# Mutational analysis of a nanobody designed against a Cupriavidus YbjN domain-containing protein

The target is a YbjN domain-containing protein from Cupriavidus.

Target sequence: MNQYAEQFKDFLEKALADPELAAVAQPGQDFEADSFRCFALQTVYGTVLIDTSYGFVNSRFVSIVTFSWLRKLGEGDLQKAVVLTVYLNQHGAMTIDSDGSFQWAFGRDDAQDKELAWRVLGHLFMGIEAQLSRLTTSF

Starting nanobody (VHH), numbered sequentially rather than by an antibody scheme: QVQLQESGGGLVQAGGSLRLSCAASGSTFSKAIAGWYRQAPGKQREFVAISGAFLSKPAGSVKGRFTISRDNAKNTVYLQMNSLEPEDTAVYYCNVMDPWGNYWGQGTQVTVSA

Backbone model:
């Protein structure tokens, strides 16, 4: 896991220790055999896998944090769907908009970090709800 | 920019029922994730139930007794509380998450007497 993705993981785990957030999302077990890229959240909507990679936003190098919701498509069949992508810059700031500013700073203030964790969870859950909407309209 | 107004709390005897309402002012409620939390005196605020458009889930401690529902046309989320116990006595808070923030109501008191 790169330095900025590790800082983001630490921010999220610390914020999710708050009882209000812990009730709807908790860190899962790390995947020790593949620890450089993956960890999990256990949420009220099910399991979300978090992968990290690198990329570019407006020709600037960024870390990419991808949230994938695990869904069952029948008994025993698991698939994952990307439901949120977060971009991290070198200054400990993030955006969810590939053309946006990196205005959401993390790891600096506990109250601000709690509010930011709620924003991340909100976008995550709305992403899952959008996937559920597609499933219901496919029939 | 979302403002939340809770109602429906009050005093009820054990075994009784109450229905809480939370009206949201805001143009994005239909896409928002809404929920209920409660806080008893001297305790931390605890999760009660959450609802999106397609998925609703009560906390384990109230499963089978409490049901969350929503009416997107009225921008309102409801909590139907049945088989109330004295341990359900708390201030109940509405919560809404949308792309722009996380919002809380002022709370409504529910008191369950033996």
């Amino acid at each position: 896991m790169n330095q900025y993705a590790e800082q983001f993981k630490d921010f999220l785990e610390k914020a999710l220790a708050d009882p209000e957030l812990a009730a709807v999302a908790q860190p899962g077990q790390d995947f020790e055999a593949d620890s450089f890229r993956c960890f999990a959240l256990q949420t009220v909507y099910g399991t979300v896998l978090i992968d990290t990679s690198y990329g570019f936003v407006n020709s600037r190098f960024v870390s990419i944090v991808t949230f994938s919701w695990l869904r069952k498509l029948g008994e025993g069949d698991l698939q994952k769907a990307v439901v949120l992508t977060v971009y991290l810059n070198q200054h400990g700031a993030m955006t969810i908009d590939s053309d946006g500013s990196f205005q959401w700073a993390f790891g600096r203030d506990d109250a601000q970090d709690k509010e930011l964790a709620w924003r991340v969870l909100g976008h995550l859950f709305m992403g899952i709800e959008a996937q559920l909407s597609r499933l219901t309209t496919s029939f | 920019q979302v403002q939340l107004q809770e109602s429906g709390g009050g005093l009820v005897q054990a075994g009784g029922s109450l229905r809480l309402s939370c009206a949201a002012s805001g143009s994005t409620f239909s896409k928002a994730i809404a929920g209920w939390y409660r806080q008893a005196p001297g305790k931390q605020r605890e999760f009660v139930a959450i609802s999106g458009a397609f998925l609703s889930k009560p906390a384990g401690s109230v499963k089978g007794r409490f049901t969350i529902s929503r009416d997107n046309a009225k921008n309102t989320v409801y909590l139907q509380m049945n088989s109330l116990e004295p341990e359900d006595t708390a201030v109940y808070y509405c919560n809404v998450m949308d792309p722009w923030g996380n919002y809380w109501g002022q709370g409504t008191q529910v008191t369950v007497s033996a």

All structures and binding changes described here are computational predictions, not experimental observations.

1. Mutant I33W+N95V is predicted to be strongly affinity-lowering relative to the starting design, the first incumbent. In that design, I33 of CDR1 rests against target helix residues F125, M126 and E129, while framework residue N95 only grazes target W118. The mutant cannot be placed on the target with confidence, so its contacts are unknown. Tryptophan may be too large for the space that isoleucine fills, but its effect cannot be separated from that of N95V. Neither mutation is kept.

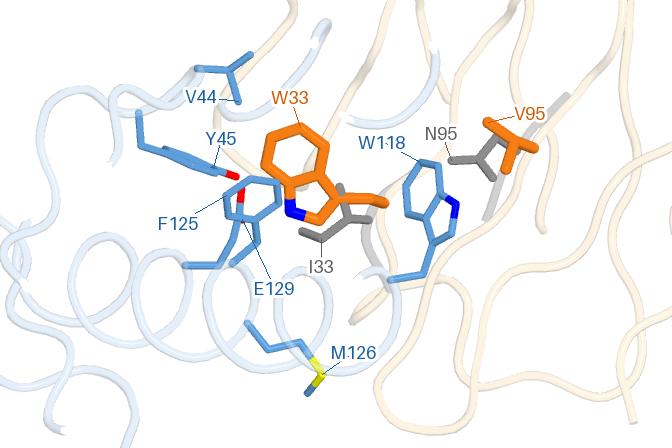
I33W+N95V is shown with target V44, Y45, W118, F125, M126 and E129, with old side chains in gray, new ones in orange and target residues in blue. Only one of the repeated predictions is pictured each time, with dashes for its possible hydrogen bonds; a bond that most other predictions lack is treated as absent in the text.

2. As far as modelled binding to the target goes, G52H is highly detrimental. In the incumbent, G52 of CDR2 forms a hydrogen bond through its backbone to Y45, a target loop residue. With histidine there, no reliable binding mode emerges. Glycine takes up little room and permits backbone angles that other residues disfavor, so histidine plausibly crowds the interface or distorts CDR2. The starting design remains the incumbent.

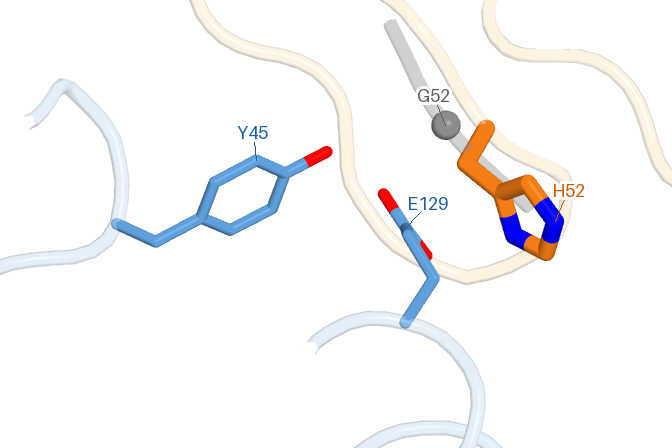
G52H is shown with target Y45 and E129.

3. Following L55M, the nanobody is expected to bind the target more tightly. L55 of CDR2 lies against target Y45 and makes a backbone hydrogen bond to target E129. Methionine gives up that bond but contacts both V44 and Y45 of the target loop, while binder I50 loses its contact with target F125. In this sequence background, the flexible, unbranched side chain may settle more easily against the hydrophobic loop. The mutant becomes the incumbent.

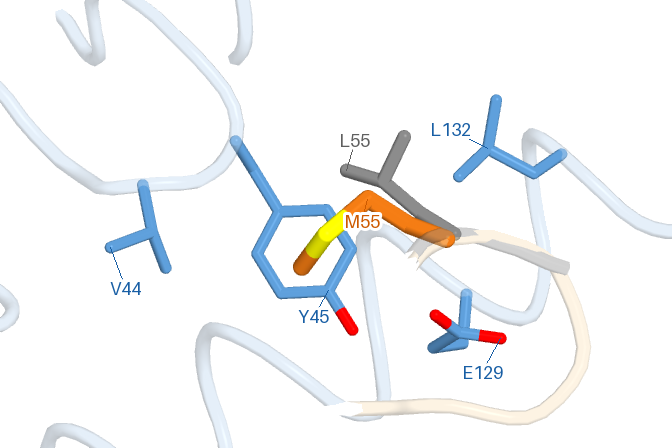
L55M is shown with target V44, Y45, E129 and L132.

4. Mutant G52Y is computed to be sharply affinity-lowering. In the new incumbent, binder G52 has only marginal contact with target Y45 and E129, yet replacing it leaves no dependable model of the complex. As with histidine, an aromatic ring seems to demand space or a backbone shape that this part of CDR2 cannot offer. Glycine is retained.

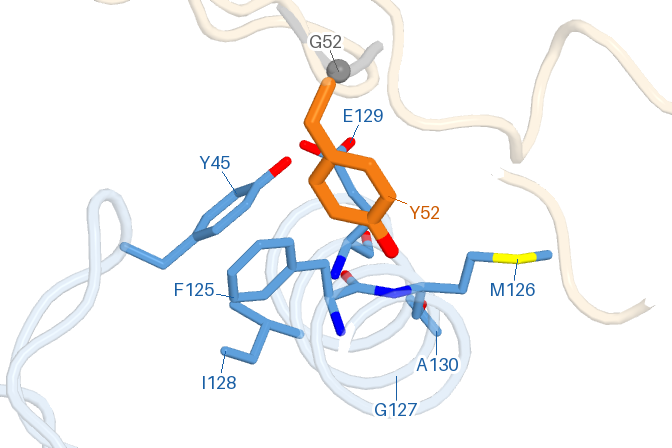
G52Y is overlaid on the incumbent's pose, with target Y45 and the stretch from F125 to A130.

5. For predicted target binding, M97Q is severely detrimental. M97 of CDR3 lies across W118, G122 and F125, which line one face of a target helix. Glutamine keeps only the W118 contact, and binder F54 also stops packing against target E129. Because target G122 has no side chain, it probably leaves a hollow between the aromatic residues. Glutamine is close to methionine in length, but its polar amide is likely a poor match for such a nonpolar site. The mutation is discarded.

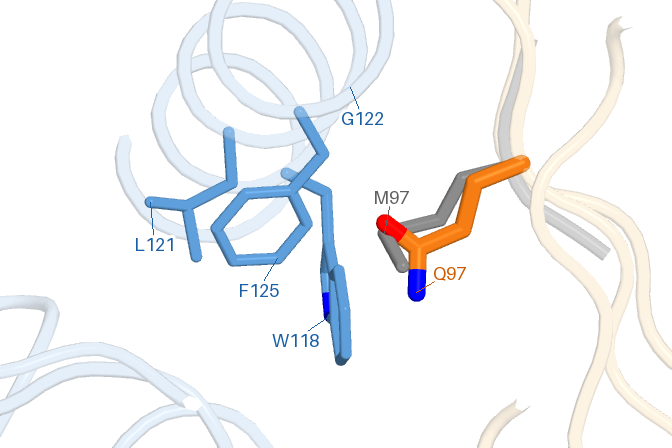
M97Q is shown with target W118, L121, G122 and F125.

6. With I33L+N95D, the nanobody is predicted to bind far less tightly. Leucine at binder position 33 still meets target F125 but exchanges target E129 for Y45. Aspartate at framework position 95 loses the glancing contact with target W118, and binder I50 separates from target V44. The altered branching at 33 may shift the packing, or a charge at 95 may be costly to accommodate, but the pair does not distinguish these explanations. The incumbent is unchanged.

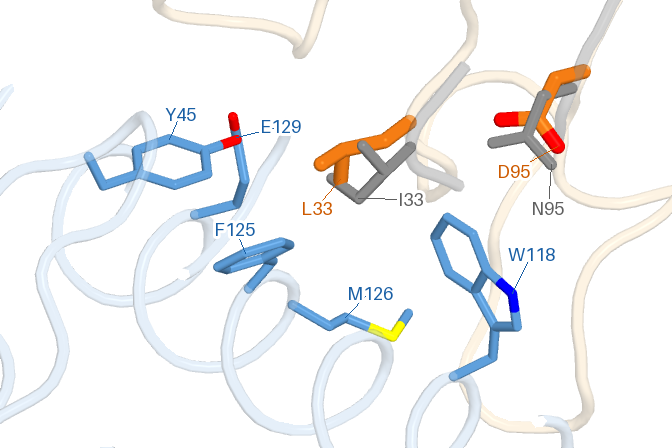
I33L+N95D is shown with target Y45, W118, F125, M126 and E129.

7. Mutant N102D is modelled as strongly affinity-lowering. N102 of CDR3 sits against target W118, whereas the aspartate mutant has no well-defined position on the target. The two side chains are almost the same shape, which points to charge or the loss of a hydrogen-bond donor as the cause. A carboxylate may be poorly tolerated beside the indole ring and the nearby acidic target residue E115. Asparagine stays.

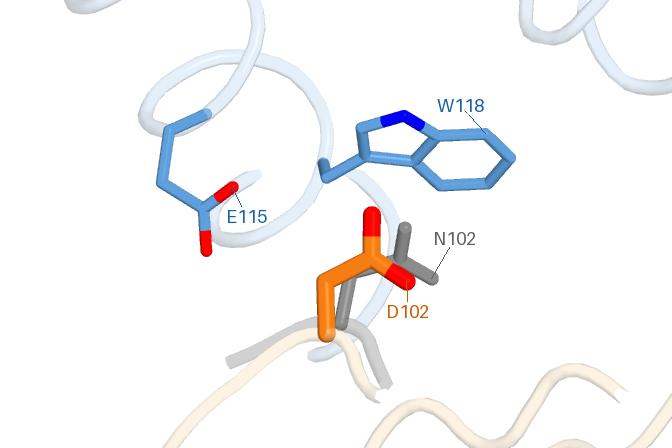
N102D is overlaid on the incumbent's pose, with target E115 and W118.

8. In terms of computed binding, F54Y is essentially neutral. F54 of CDR2 lies along target helix residues E129, L132, S133 and T136, and its backbone forms a hydrogen bond to E129. Tyrosine preserves all of this and adds a hydrogen bond to target S133. The shared ring appears to do the useful work, while the new bond may only repay the cost of taking polar groups out of water. The incumbent keeps F54.

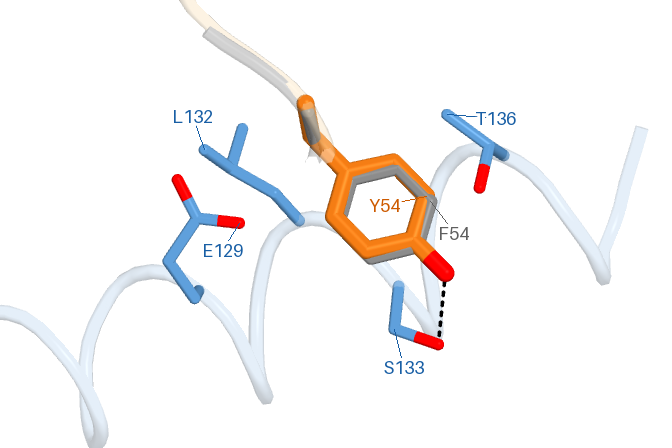
F54Y is shown with target E129, L132, S133 and T136.

9. Following G52Q, the nanobody is expected to bind much more weakly. Binder G52 only brushes target Y45 and E129, and its replacement again yields no trustworthy complex. Glutamine is flexible and not aromatic, so the problem extends beyond rigid rings. Together, histidine, tyrosine and glutamine suggest that this position needs the small size or backbone freedom of glycine. The mutation is not carried forward.

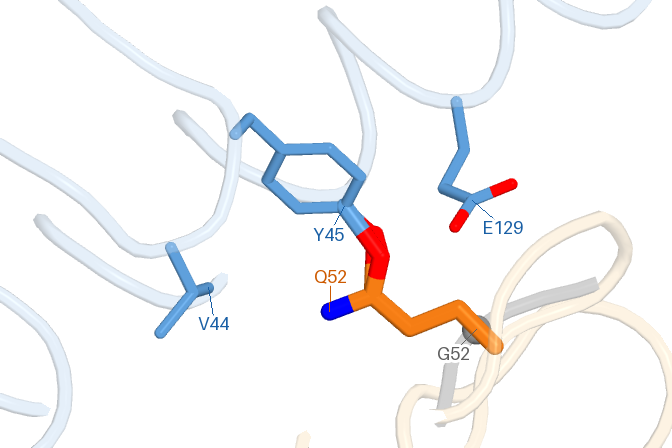
G52Q is shown with target V44, Y45 and E129.

10. Mutant A53S+M97F is predicted to be affinity-enhancing. Serine at CDR2 position 53 makes the same backbone hydrogen bond to target E129 as alanine. Phenylalanine at CDR3 position 97 keeps target W118, G122 and F125 and also reaches L121. Nearby, binder I33 trades target E129 for Y45 and M126, and binder P99 gains contact with target G122 while losing its backbone hydrogen bond to H123. A ring that fills the hollow over target G122 more completely is a plausible explanation, although this mutant isolates neither mutation. Both enter the incumbent, joining L55M.

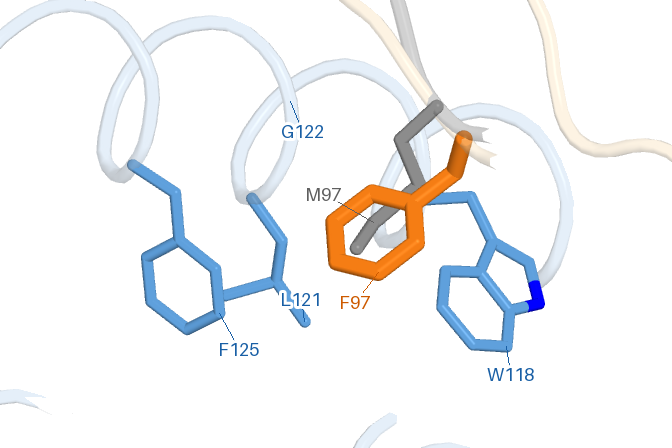
M97F is shown with target W118, L121, G122 and F125.

11. As far as predicted binding goes, F29L is beneficial. Neither phenylalanine nor leucine at this CDR1 position makes a persistent contact with the target. Elsewhere, binder W100 regains the backbone hydrogen bond to target R119 that it has in the starting design. Direct contacts at position 29 do not explain the gain, which may arise from an adjustment of the nanobody's own loops. F29L is added to the incumbent.

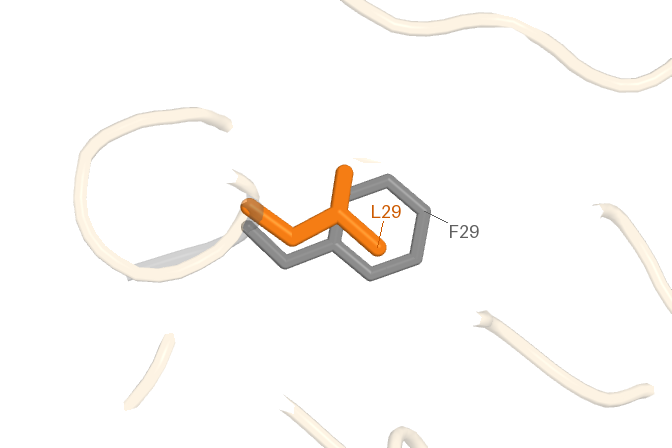
F29L is shown with no target residue close enough to be drawn.

12. After S53A+M55L, the nanobody is expected to bind about as tightly as the incumbent. Both CDR2 positions return to their starting residues. Alanine keeps the backbone hydrogen bond to target E129, and leucine now contacts target V44 and Y45 just as methionine does. Unless the two reversions offset each other, methionine's earlier advantage depends on its background, and the gain in mutant 10 probably owes more to M97F than to A53S. The incumbent retains S53 and M55.

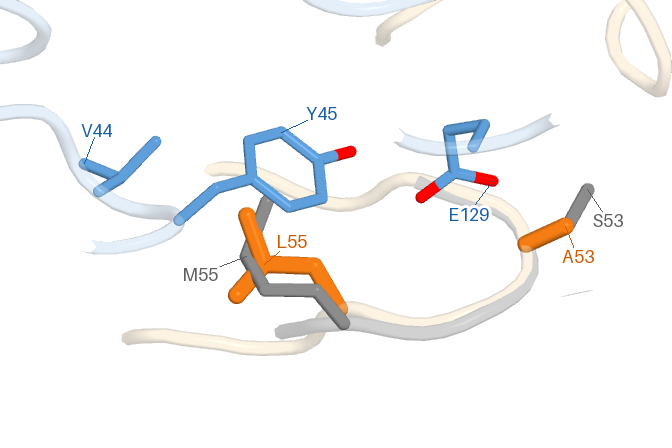
S53A+M55L is shown with target V44, Y45 and E129.

13. Mutant I50Y is computed to lower affinity greatly. I50 of CDR2 spans target V24, in a helix, and target V44, in a loop. Tyrosine holds only V24, and although binder Y37 picks up target A23, the bond from binder W100 to target R119 disappears. A compact aliphatic side chain seems to suit the space between the valines, whereas a long phenol may displace the nanobody enough to affect CDR3. Isoleucine is kept.

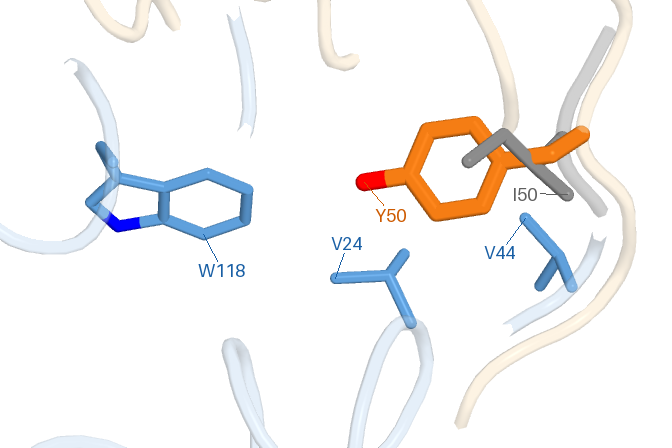
I50Y is shown with target V24, V44 and W118.

14. For modelled binding to the target, K31F+K57F is detrimental. CDR1 position 31 only skims target M126 with either side chain. K57 of CDR2 lies against target V44 and forms a hydrogen bond to its backbone, while phenylalanine contacts V44 and Y45 but cannot supply that bond. Binder M55 shifts from target V44 to L132, binder I33 loses target Y45, and binder F54 loses target T136. Removing a polar anchor may unsettle the neighboring packing, though a contribution from K31F cannot be excluded. Both lysines remain.

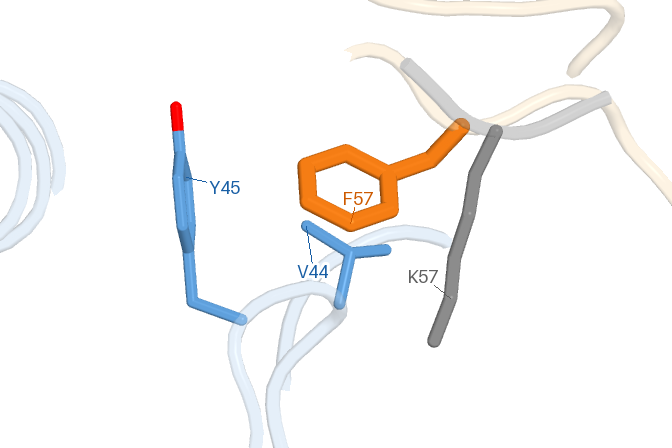
K57F is shown with target V44 and Y45.

15. Following F54R+N102M, the nanobody is predicted to bind far less tightly. Arginine at binder position 54 still contacts target L132 and T136 and forms a hydrogen bond to T136, but loses the packing on E129 and S133 and the backbone bond to E129. Methionine at binder position 102 keeps the contact with target W118.

Elsewhere, binder I33 gains contact with target E129, binder S53 gains a hydrogen bond to it, and binder P99 recovers its backbone bond to target H123. Binder I50, M55 and P99 lose target V24, V44 and G122, respectively. Loss of the aromatic ring at 54 is a reasonable explanation, consistent with the tolerance of tyrosine, but N102M may share responsibility. Neither mutation is kept.

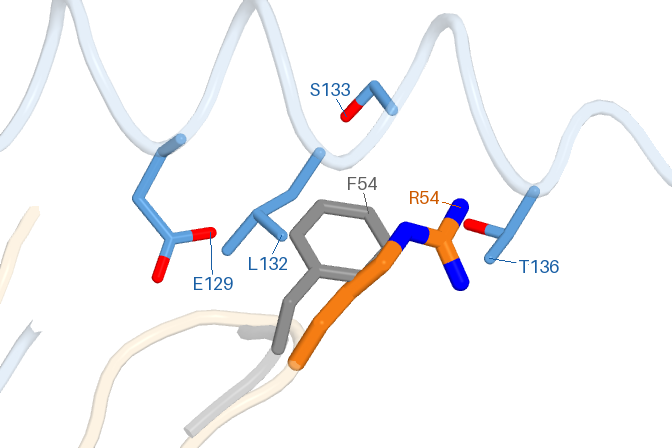
F54R is shown with target E129, L132, S133 and T136.

The best design of the series carries F29L+A53S+L55M+M97F. Its interface is modelled with confidence, and its predicted binding is far better than that of the starting design.

Final sequence: QVQLQESGGGLVQAGGSLRLSCAASGSTLSKAIAGWYRQAPGKQREFVAISGSFMSKPAGSVKGRFTISRDNAKNTVYLQMNSLEPEDTAVYYCNVFDPWGNYWGQGTQVTVSA

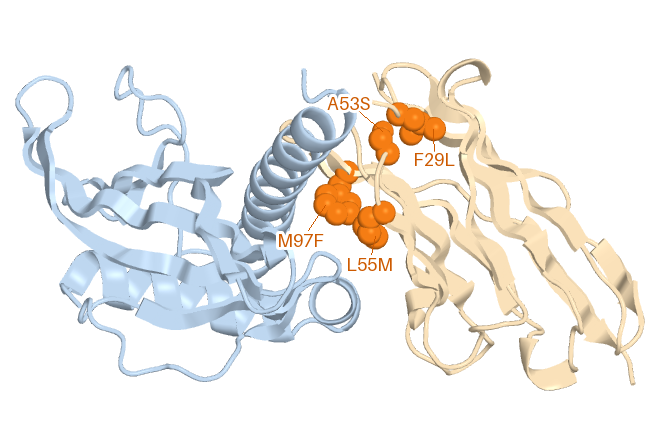
The final complex is shown with the target in pale blue, the nanobody in pale orange and the side chains of F29L+A53S+L55M+M97F as orange spheres.

The predictions favor a binder that covers the target's helical surface from W118 to T136 with well-fitted hydrophobic side chains. Binder position 97 suits a large nonpolar residue, with phenylalanine in the best design, over target W118, L121, G122 and F125. Binder position 54 accepts phenylalanine or tyrosine against target E129, L132, S133 and T136. Around the target's V44 and Y45 loop, the favored binder residues are isoleucine at 33 and 50, methionine or, in the final background, leucine at 55, and a hydrogen-bonding lysine at 57. Away from the interface, leucine is preferred to phenylalanine at binder position 29.

Polar contacts frame this packing. The backbones of binder residues 53 and 54 engage target E129, and those of binder P99 and W100 engage target R119. Framework residues Y37, R45 and W104 surround target E20, with R45 forming a salt bridge, although none of them is varied here.

The predictions argue against sizeable side chains in place of binder G52, a polar amide at 97, a bulky ring at 50 and a negative charge at 102. Replacing binder I33, N95, K31 or K57, or combining arginine at 54 with methionine at 102, is also disfavored, though only on the evidence of paired mutations.